# Fitting a nanobody to a STAS domain protein

The binder covers a mostly helical surface on a STAS domain-containing protein from Amycolatopsis. Leucines and valines lie among polar and charged side chains there, with a hydrophobic loop alongside.

Target sequence: MVPQPRSADHPLTGWPTAGGHMSLRVHSPAAGTLLVEVTGEIDLGTARRLDRVLQDRVHPELAELVIDLDRVTFFSVAGLNSLLRAQLLADSAGAHLTVDAGRSQAVRRLFTLLPTDFDSVANVRPVP

The starting binder is a nanobody (VHH) of 112 residues: EVQLVESGGGLVQAGGSLRLSCVASGITLEDNFTAWYRQPPGNERDWVATILDPYTKYADSVKGRFTVSRDNAKNTLYLQMNSLEPEDTATYYCWDLVGNIWGQGTLVTVSS

Modelled complex:
């Protein structure tokens, strides 16, 4: 049976969890790279699930962490805080974090509200 | 209305310690990205430390000497500064991302 990018067996797909409005796909497209694809809403409850998945998967041998937010439909300050935690986690593991907003206007809109000084303390702004 | 009020600054001898406080009102600091900055006389404001539970991060110049923490019951951010050096002389500010707001600062002077 062909392993699928959206495996139905994966516990983060197909069943409601805390938050109930977010799903995650986690895979390694290359050695040393972890790709986390987020679909749906990132609010206080679902952000905690994202934090836990990242804490469980980020390890010292990881070189890159990519968070793909292309399909995110709601993005709050709790979501921003999860990205900031992901940066701090990646830093401690020696990994480089990339945030990709893709087509998500919810993600892009939140970042337009942040002050320019924000970038002096964090590197979580989505790639262009 | 959102306010941040820093306190605890003062004159201290090199090698000494101070603890700064930043009390917030109108916004809850728990689970927020908050930071300490400092502005040395005649210079630009520099980042010092950040807290976002469970993580903290420090500028290289203060690692091992400064500790950031938060008391959620008092809605207060702290900066414990040990082994102070004359180069630590600055006005210290706290900053909160959600409010996008700075306090008025508290002056720390470290003398030889």
């Amino acid at each position: 049976m062909v392993p699928q990018p959206r495996s139905a067996d994966h516990p983060l797909t197909g069943w409601p969890t805390a938050g109930g409005h977010m799903s995650l796909r986690v895979h390694s497209p290359a050695a040393g790279t972890l790709l986390v694809e987020v679909t749906g809403e990132i609010d206080l409850g679902t952000a905690r699930r994202l934090d836990r998945v990242l804490q469980d998967r980020v390890h010292p041998e990881l070189a890159e962490l990519v968070i793909d937010l292309d399909r995110v439909t709601f993005f709050s300050v709790a979501g921003l805080n999860s990205l900031l935690r992901a940066q701090l986690l990646a830093d401690s593991a020696g990994a480089h974090l990339t945030v990709d907003a893709g087509r998500s206007q919810a993600v892009r809109r939140l970042f337009t509200l942040l002050p320019t000084d924000f970038d002096s303390v964090a590197n979580v702004r989505p790639v262009p | 209305e959102v306010q941040l009020v820093e306190s605890g600054g003062g004159l201290v001898q090199a090698g000494g310690s101070l603890r700064l406080s930043c009390v917030a009102s109108g916004i809850t600091l728990e689970d927020n990205f908050t930071a300490w900055y400092r502005q040395p006389p005649g210079n630009e404001r520099d980042w010092v430390a950040t807290i976002l539970d469970p993580y903290t991060k420090y500028a290289d110049s203060v690692k091992g000497r400064f500790t950031v923490s938060r008391d959620n019951a008092k809605n207060t951010l702290y900066l414990q500064m040990n082994s102070l050096e004359p180069e630590d002389t600055a006005t210290y500010y706290c900053w909160d991302l959600v409010g996008n707001i700075w306090g008025q600062g508290t002056l720390v002077t470290v003398s030889s």

Numbering runs sequentially along each chain and follows no antibody scheme. All structures and binding effects here are computational predictions, with no experimental measurement behind them. Each round makes replacements in the binder and compares the result with the parent, the best design so far.

## Round 1: Y55W

Binder Y55, in CDR2, rests against target L88 and L89. What happens with the larger ring system of tryptophan?

Prediction: The variant scores below the parent. No reliable binding position emerges, so any explanation is tentative, but tryptophan may fit these leucines less well.

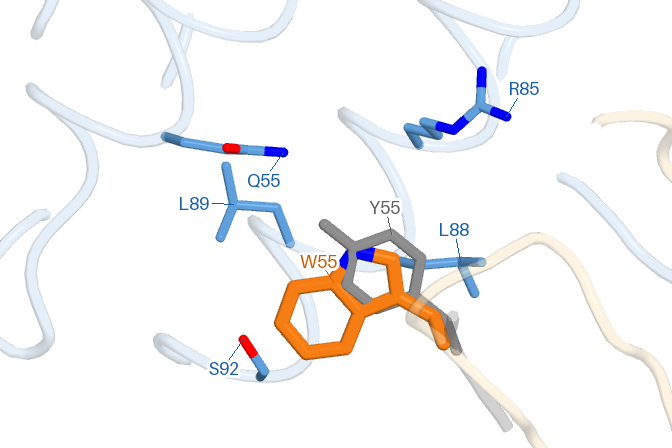
Y55W near target R85, L88, L89 and S92, with the old side chain gray, the new one orange and target residues blue. Throughout, dashed lines are the polar contacts of just the one model drawn; the description keeps to bonds found in a majority of the models.

## Round 2: F33D + L52M + Y55F

Binder F33, in CDR1, contacts target L84 and V121. In CDR2, L52 meets target L84 and R85, and Y55 meets L88 and L89. How do aspartate, methionine and phenylalanine fare in their respective places?

Prediction: This is a far poorer predicted binder, and its placement is uncertain. A charge at 33 facing hydrocarbon is a plausible cause, though the three effects cannot be separated.

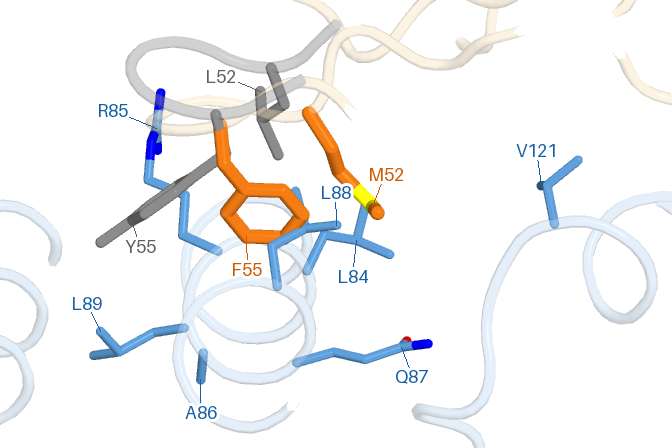
L52M and Y55F laid onto the parent's pose, near target L84, R85, L88 and L89.

## Round 3: F33Y

What if binder F33, against target L84 and V121, gains a hydroxyl group?

Prediction: The replacement is helpful in the model, and the variant becomes the parent. Y33 keeps L84, trades V121 for target F118 and makes a backbone hydrogen bond with target N81. Binder N32 also hydrogen-bonds to N81 and binder L97 packs against it, while framework W47 loses target V121. Closer engagement of N81 probably outweighs that loss.

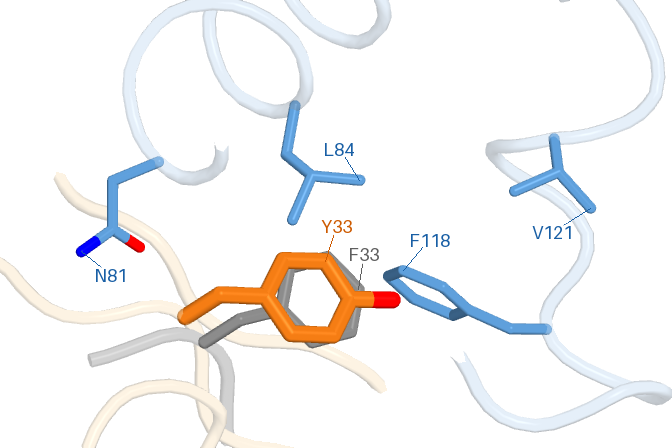
F33Y with target N81, L84, F118 and V121.

## Round 4: L52E

Binder L52 now lies against target L84, R85 and L88. How does a negatively charged glutamate do here?

Prediction: It scores far below the parent, and the model cannot place the binder reliably. Although glutamate can pair with arginine, burying its charge beside two leucines would probably be costly.

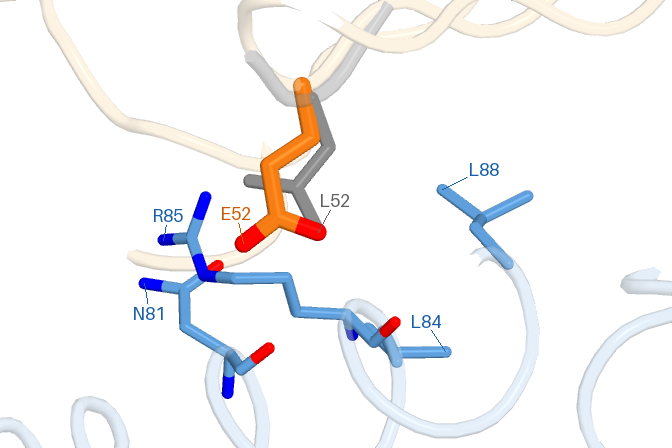
L52E laid onto the parent's pose, among target N81, L84, R85 and L88.

## Round 5: L52D + Y55F + L97M

Binder L52 contacts target L84, R85 and L88, and Y55 contacts R85, L88 and L89. L97, in CDR3, meets target V77, L80 and N81. What follows from an acid at 52, a ring without its hydroxyl at 55 and a flexible methionine at 97?

Prediction: The combination is very harmful in the model and yields no dependable complex. The acid at 52 is a suspect, given round 4, but the other replacements may contribute.

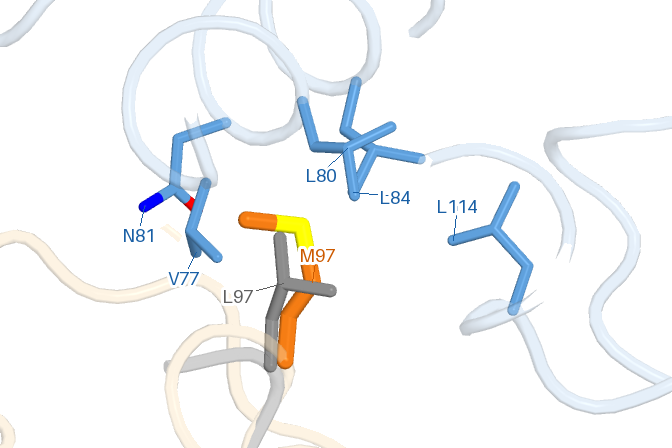
L97M laid onto the parent's pose, near target V77, L80, N81 and L84.

## Round 6: L97F

Binder L97 sits against target V77, L80 and N81. What does an aromatic ring do in its place?

Prediction: The result is a much poorer predicted binder whose position is unresolved. Phenylalanine is still hydrophobic, so its size and flat shape are the likelier problem.

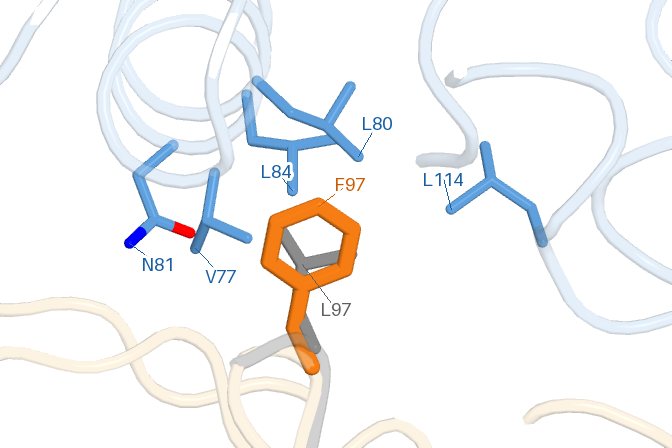
L97F with target V77, L80, N81, L84 and L114.

## Round 7: D31T

Binder D31, in CDR1, only grazes target N81 and R85. What is the effect of a neutral, branched threonine?

Prediction: The variant scores well below the parent. T31 makes a backbone hydrogen bond with target N81, but the binder shifts. Its N32 loses a hydrogen bond to N81, and its K57 stops packing against target L88. The aspartate may help position the loop despite making little direct contact.

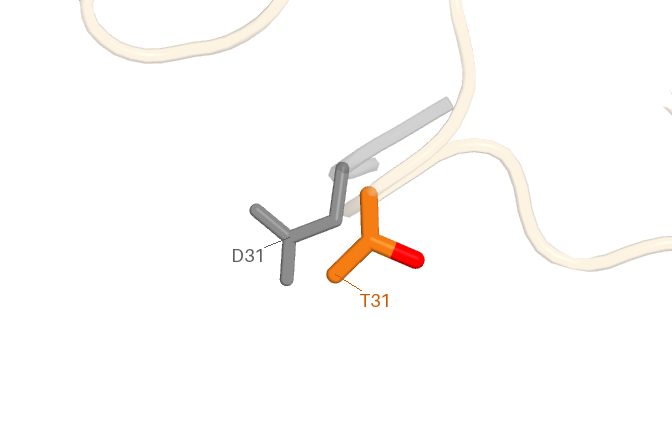
D31T, with no target residue near enough to be drawn.

## Round 8: L52N

Asparagine is close to leucine in size, but polar. How does it compare with binder L52 against target L84, R85 and L88?

Prediction: It is predicted to be very harmful, and no trustworthy arrangement is found. Since a neutral amide also fares badly, lost hydrophobic packing probably matters here, beyond any penalty for charge.

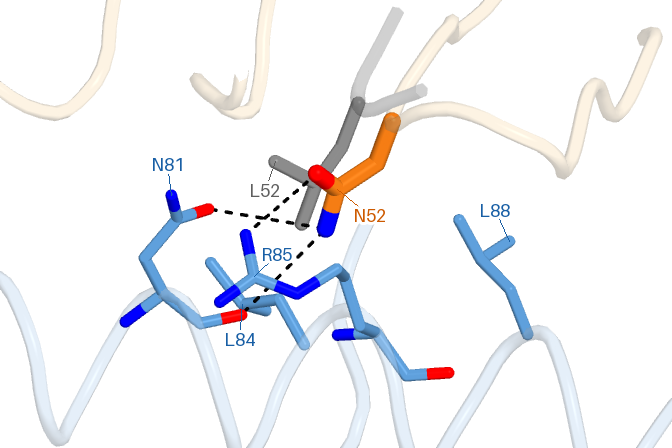
L52N among target N81, L84, R85 and L88.

## Round 9: Y55P

Binder Y55 spans target R85, L88 and L89. What happens when a compact, rigid proline takes over?

Prediction: The design falls far below the parent in score and has no well-defined position on the target. Proline lacks tyrosine's reach and may also distort CDR2.

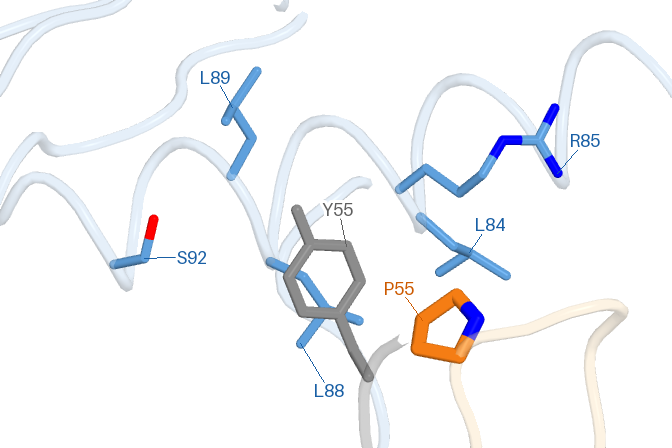
Y55P near target L84, R85, L88, L89 and S92.

## Round 10: N32W

Binder N32, in CDR1, hydrogen-bonds to target N81. How does a bulky tryptophan compare with this small polar residue?

Prediction: The variant is a far better predicted binder and is carried forward. W32 packs against target L44, V77, A78 and N81. Binder D31 gains a backbone hydrogen bond with N81, while binder V98 loses its packing against target V77. The broad ring probably covers hydrophobic surface that asparagine leaves open, and N81 still has polar partners.

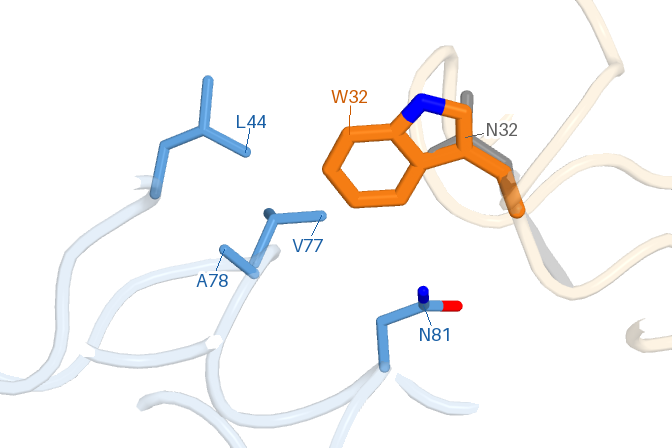
N32W with target L44, V77, A78 and N81.

## Round 11: T50M + P54E + V98E

Binder T50 and P54, in CDR2, make no consistent target contact, and V98, in CDR3, just brushes target V77. What do a methionine and two glutamates bring?

Prediction: The trio scores above the parent and is kept. M50 reaches target L88, and binder D53 gains a salt bridge with target R85. E54 has no regular partner, and E98 still only brushes V77. The new packing and charge pair could explain the gain, but no single replacement can be credited.

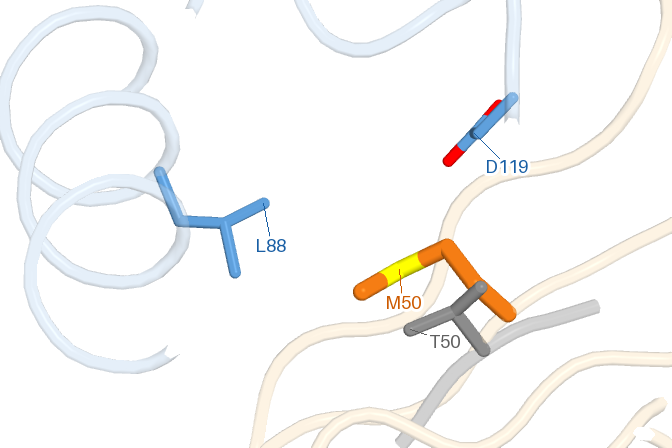
T50M with target L88 and D119.

## Round 12: L97F

Binder L97 still contacts target V77, L80 and N81. How does phenylalanine behave in this updated parent?

Prediction: Again the replacement is very harmful in the model. F97 keeps L80 and N81 but exchanges V77 for target L84. The binder shifts, bringing its Y33 and Y37 against target V121. The ring seems to need room that the parent's arrangement lacks, and the added contacts do not compensate.

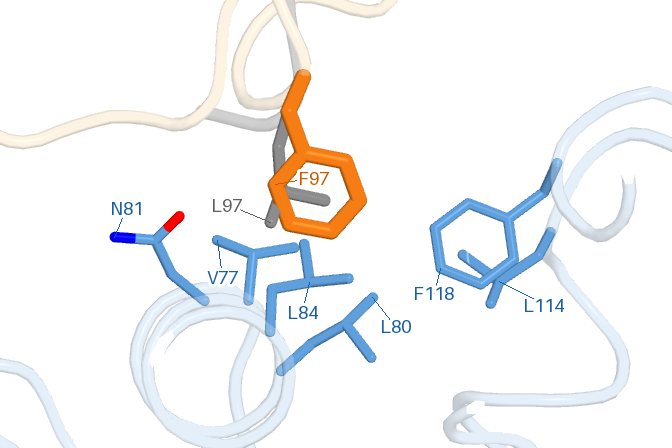
L97F near target V77, L80, N81, L84 and F118.

## Round 13: W32N

In the current parent, binder W32 covers target V77, A78 and N81. What does a return to asparagine do?

Prediction: It makes a much poorer predicted binder. N32 recovers its hydrogen bond to target N81, but binder D31 and L97 lose their backbone bond and packing, respectively, with that residue. This mirrors round 10 and suggests that tryptophan both covers surface and supports neighboring contacts.

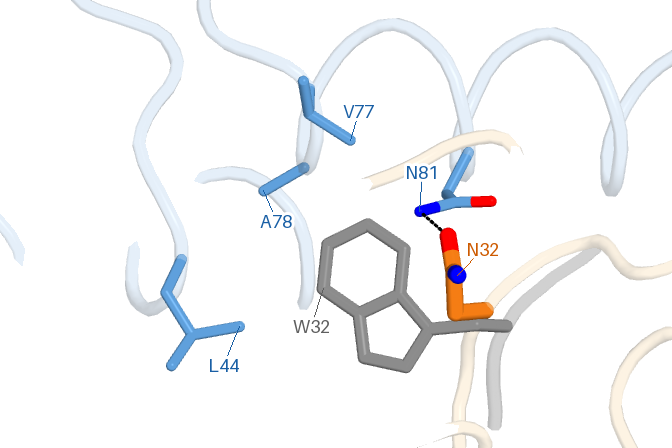
W32N with target L44, V77, A78 and N81.

## Round 14: L52F

Binder L52 remains against target L84, R85 and L88. What about a larger hydrophobic residue, phenylalanine?

Prediction: The variant scores far below the parent. F52 keeps all three partners and adds target N81, so the contacts alone do not explain the result. Crowding is one possibility.

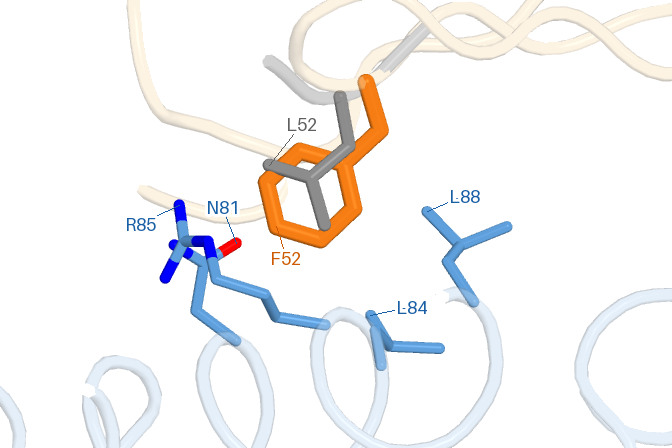
L52F among target N81, L84, R85 and L88.

## Round 15: K57L

Binder K57, in CDR2, lies along target L88 and forms a salt bridge with target D91. How does leucine serve here?

Prediction: The change is predicted to be very harmful, leaving the binder's placement in doubt. Leucine could in principle pack against L88 but cannot pair with D91, which is the likely cost.

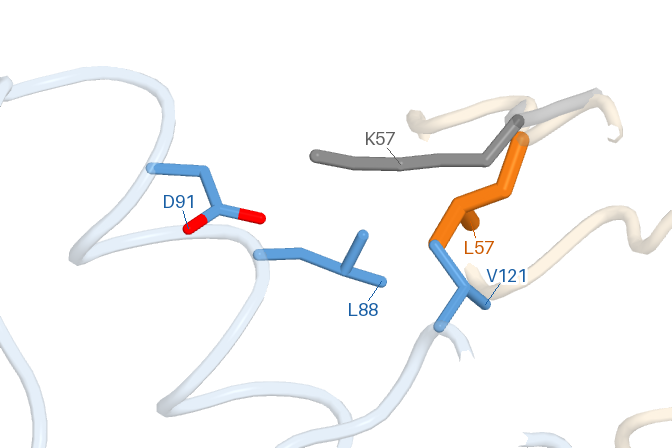
K57L laid onto the parent's pose, near target L88, D91 and V121.

## Round 16: L52V + L97Q + N100L

Binder L52 contacts target L84, R85 and L88, while L97 contacts V77, L80 and N81. N100, in CDR3, lightly touches target L113. What comes of a shorter side chain at 52, a polar one at 97 and a hydrophobic one at 100?

Prediction: Together they give a far poorer predicted binder, with no convincing complex. Losing either leucine's packing could be responsible, and the effect of N100L alone is unknown.

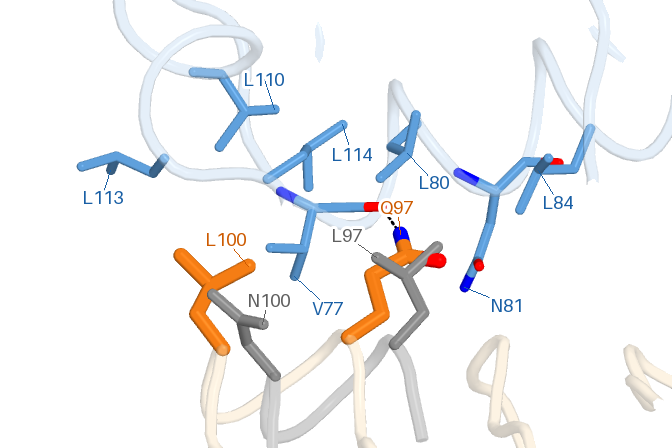
L97Q and N100L near target V77, L80, N81, L113 and L114.

## Round 17: Y33F + K57L + L97F

Binder Y33 packs against target L84 and has a backbone hydrogen bond with N81. K57 engages target L88 and D91, and L97 meets V77, L80 and N81. What if phenylalanines occupy 33 and 97, with leucine at 57?

Prediction: The variant scores far below the parent and cannot be positioned with confidence. This fits the earlier rounds: K57L and L97F are each predicted to be harmful alone, and Y33F undoes a favorable replacement.

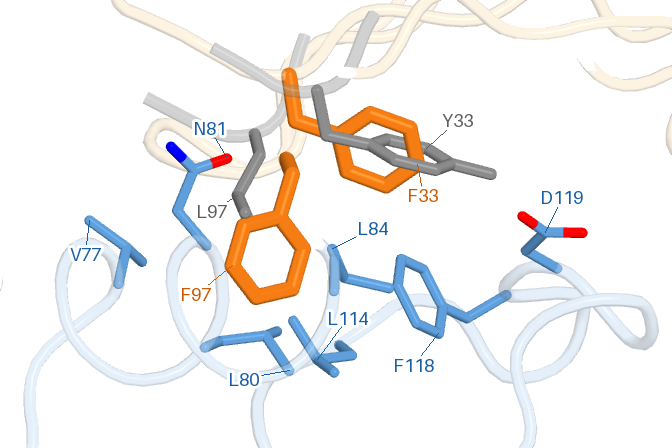
L97F and Y33F laid onto the parent's pose, near target V77, L80, N81, L84 and F118.

## The final design

The best design comes from round 11 and carries N32W + F33Y + T50M + P54E + V98E. It is a far better predicted binder than the start, and its interface is modelled with confidence.

Final sequence: EVQLVESGGGLVQAGGSLRLSCVASGITLEDWYTAWYRQPPGNERDWVAMILDEYTKYADSVKGRFTVSRDNAKNTLYLQMNSLEPEDTATYYCWDLEGNIWGQGTLVTVSS

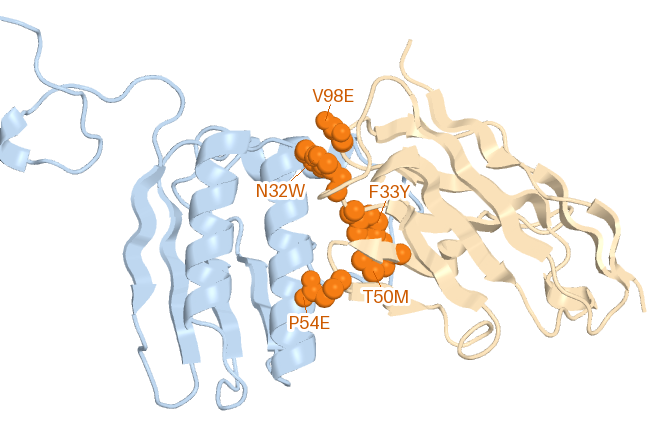
The final complex, with the target pale blue, the binder pale orange and side chains that differ from the start as orange spheres.

## What this target wants from a binder

The predictions favor hydrophobic cover along the target's helical surface from V77 to S92, combined with a few polar partners. In CDR1, they favor a large aromatic residue, W32, over target V77, A78 and N81, and tyrosine over phenylalanine at 33, against target L84. Binder D31 is preferred to threonine and makes backbone hydrogen bonds with target N81 and R85.

Leucine is the favored fit at binder 52, against target L84, R85 and L88, and at 97, against V77, L80 and N81. Target L88 is also enclosed by binder M50, Y55 and K57, although methionine is tested only alongside other replacements. Charges pair up as binder K57 with target D91 and binder D53 with target R85. On the target's loop, binder W95 covers P115 and W47 covers V121.

The predictions argue against glutamate or asparagine at 52, phenylalanine at 52 or 97, tryptophan or proline at 55, and giving up the lysine at 57. They favor matching each side chain's shape and polarity to its site, since extra contacts alone do not ensure a better predicted binder.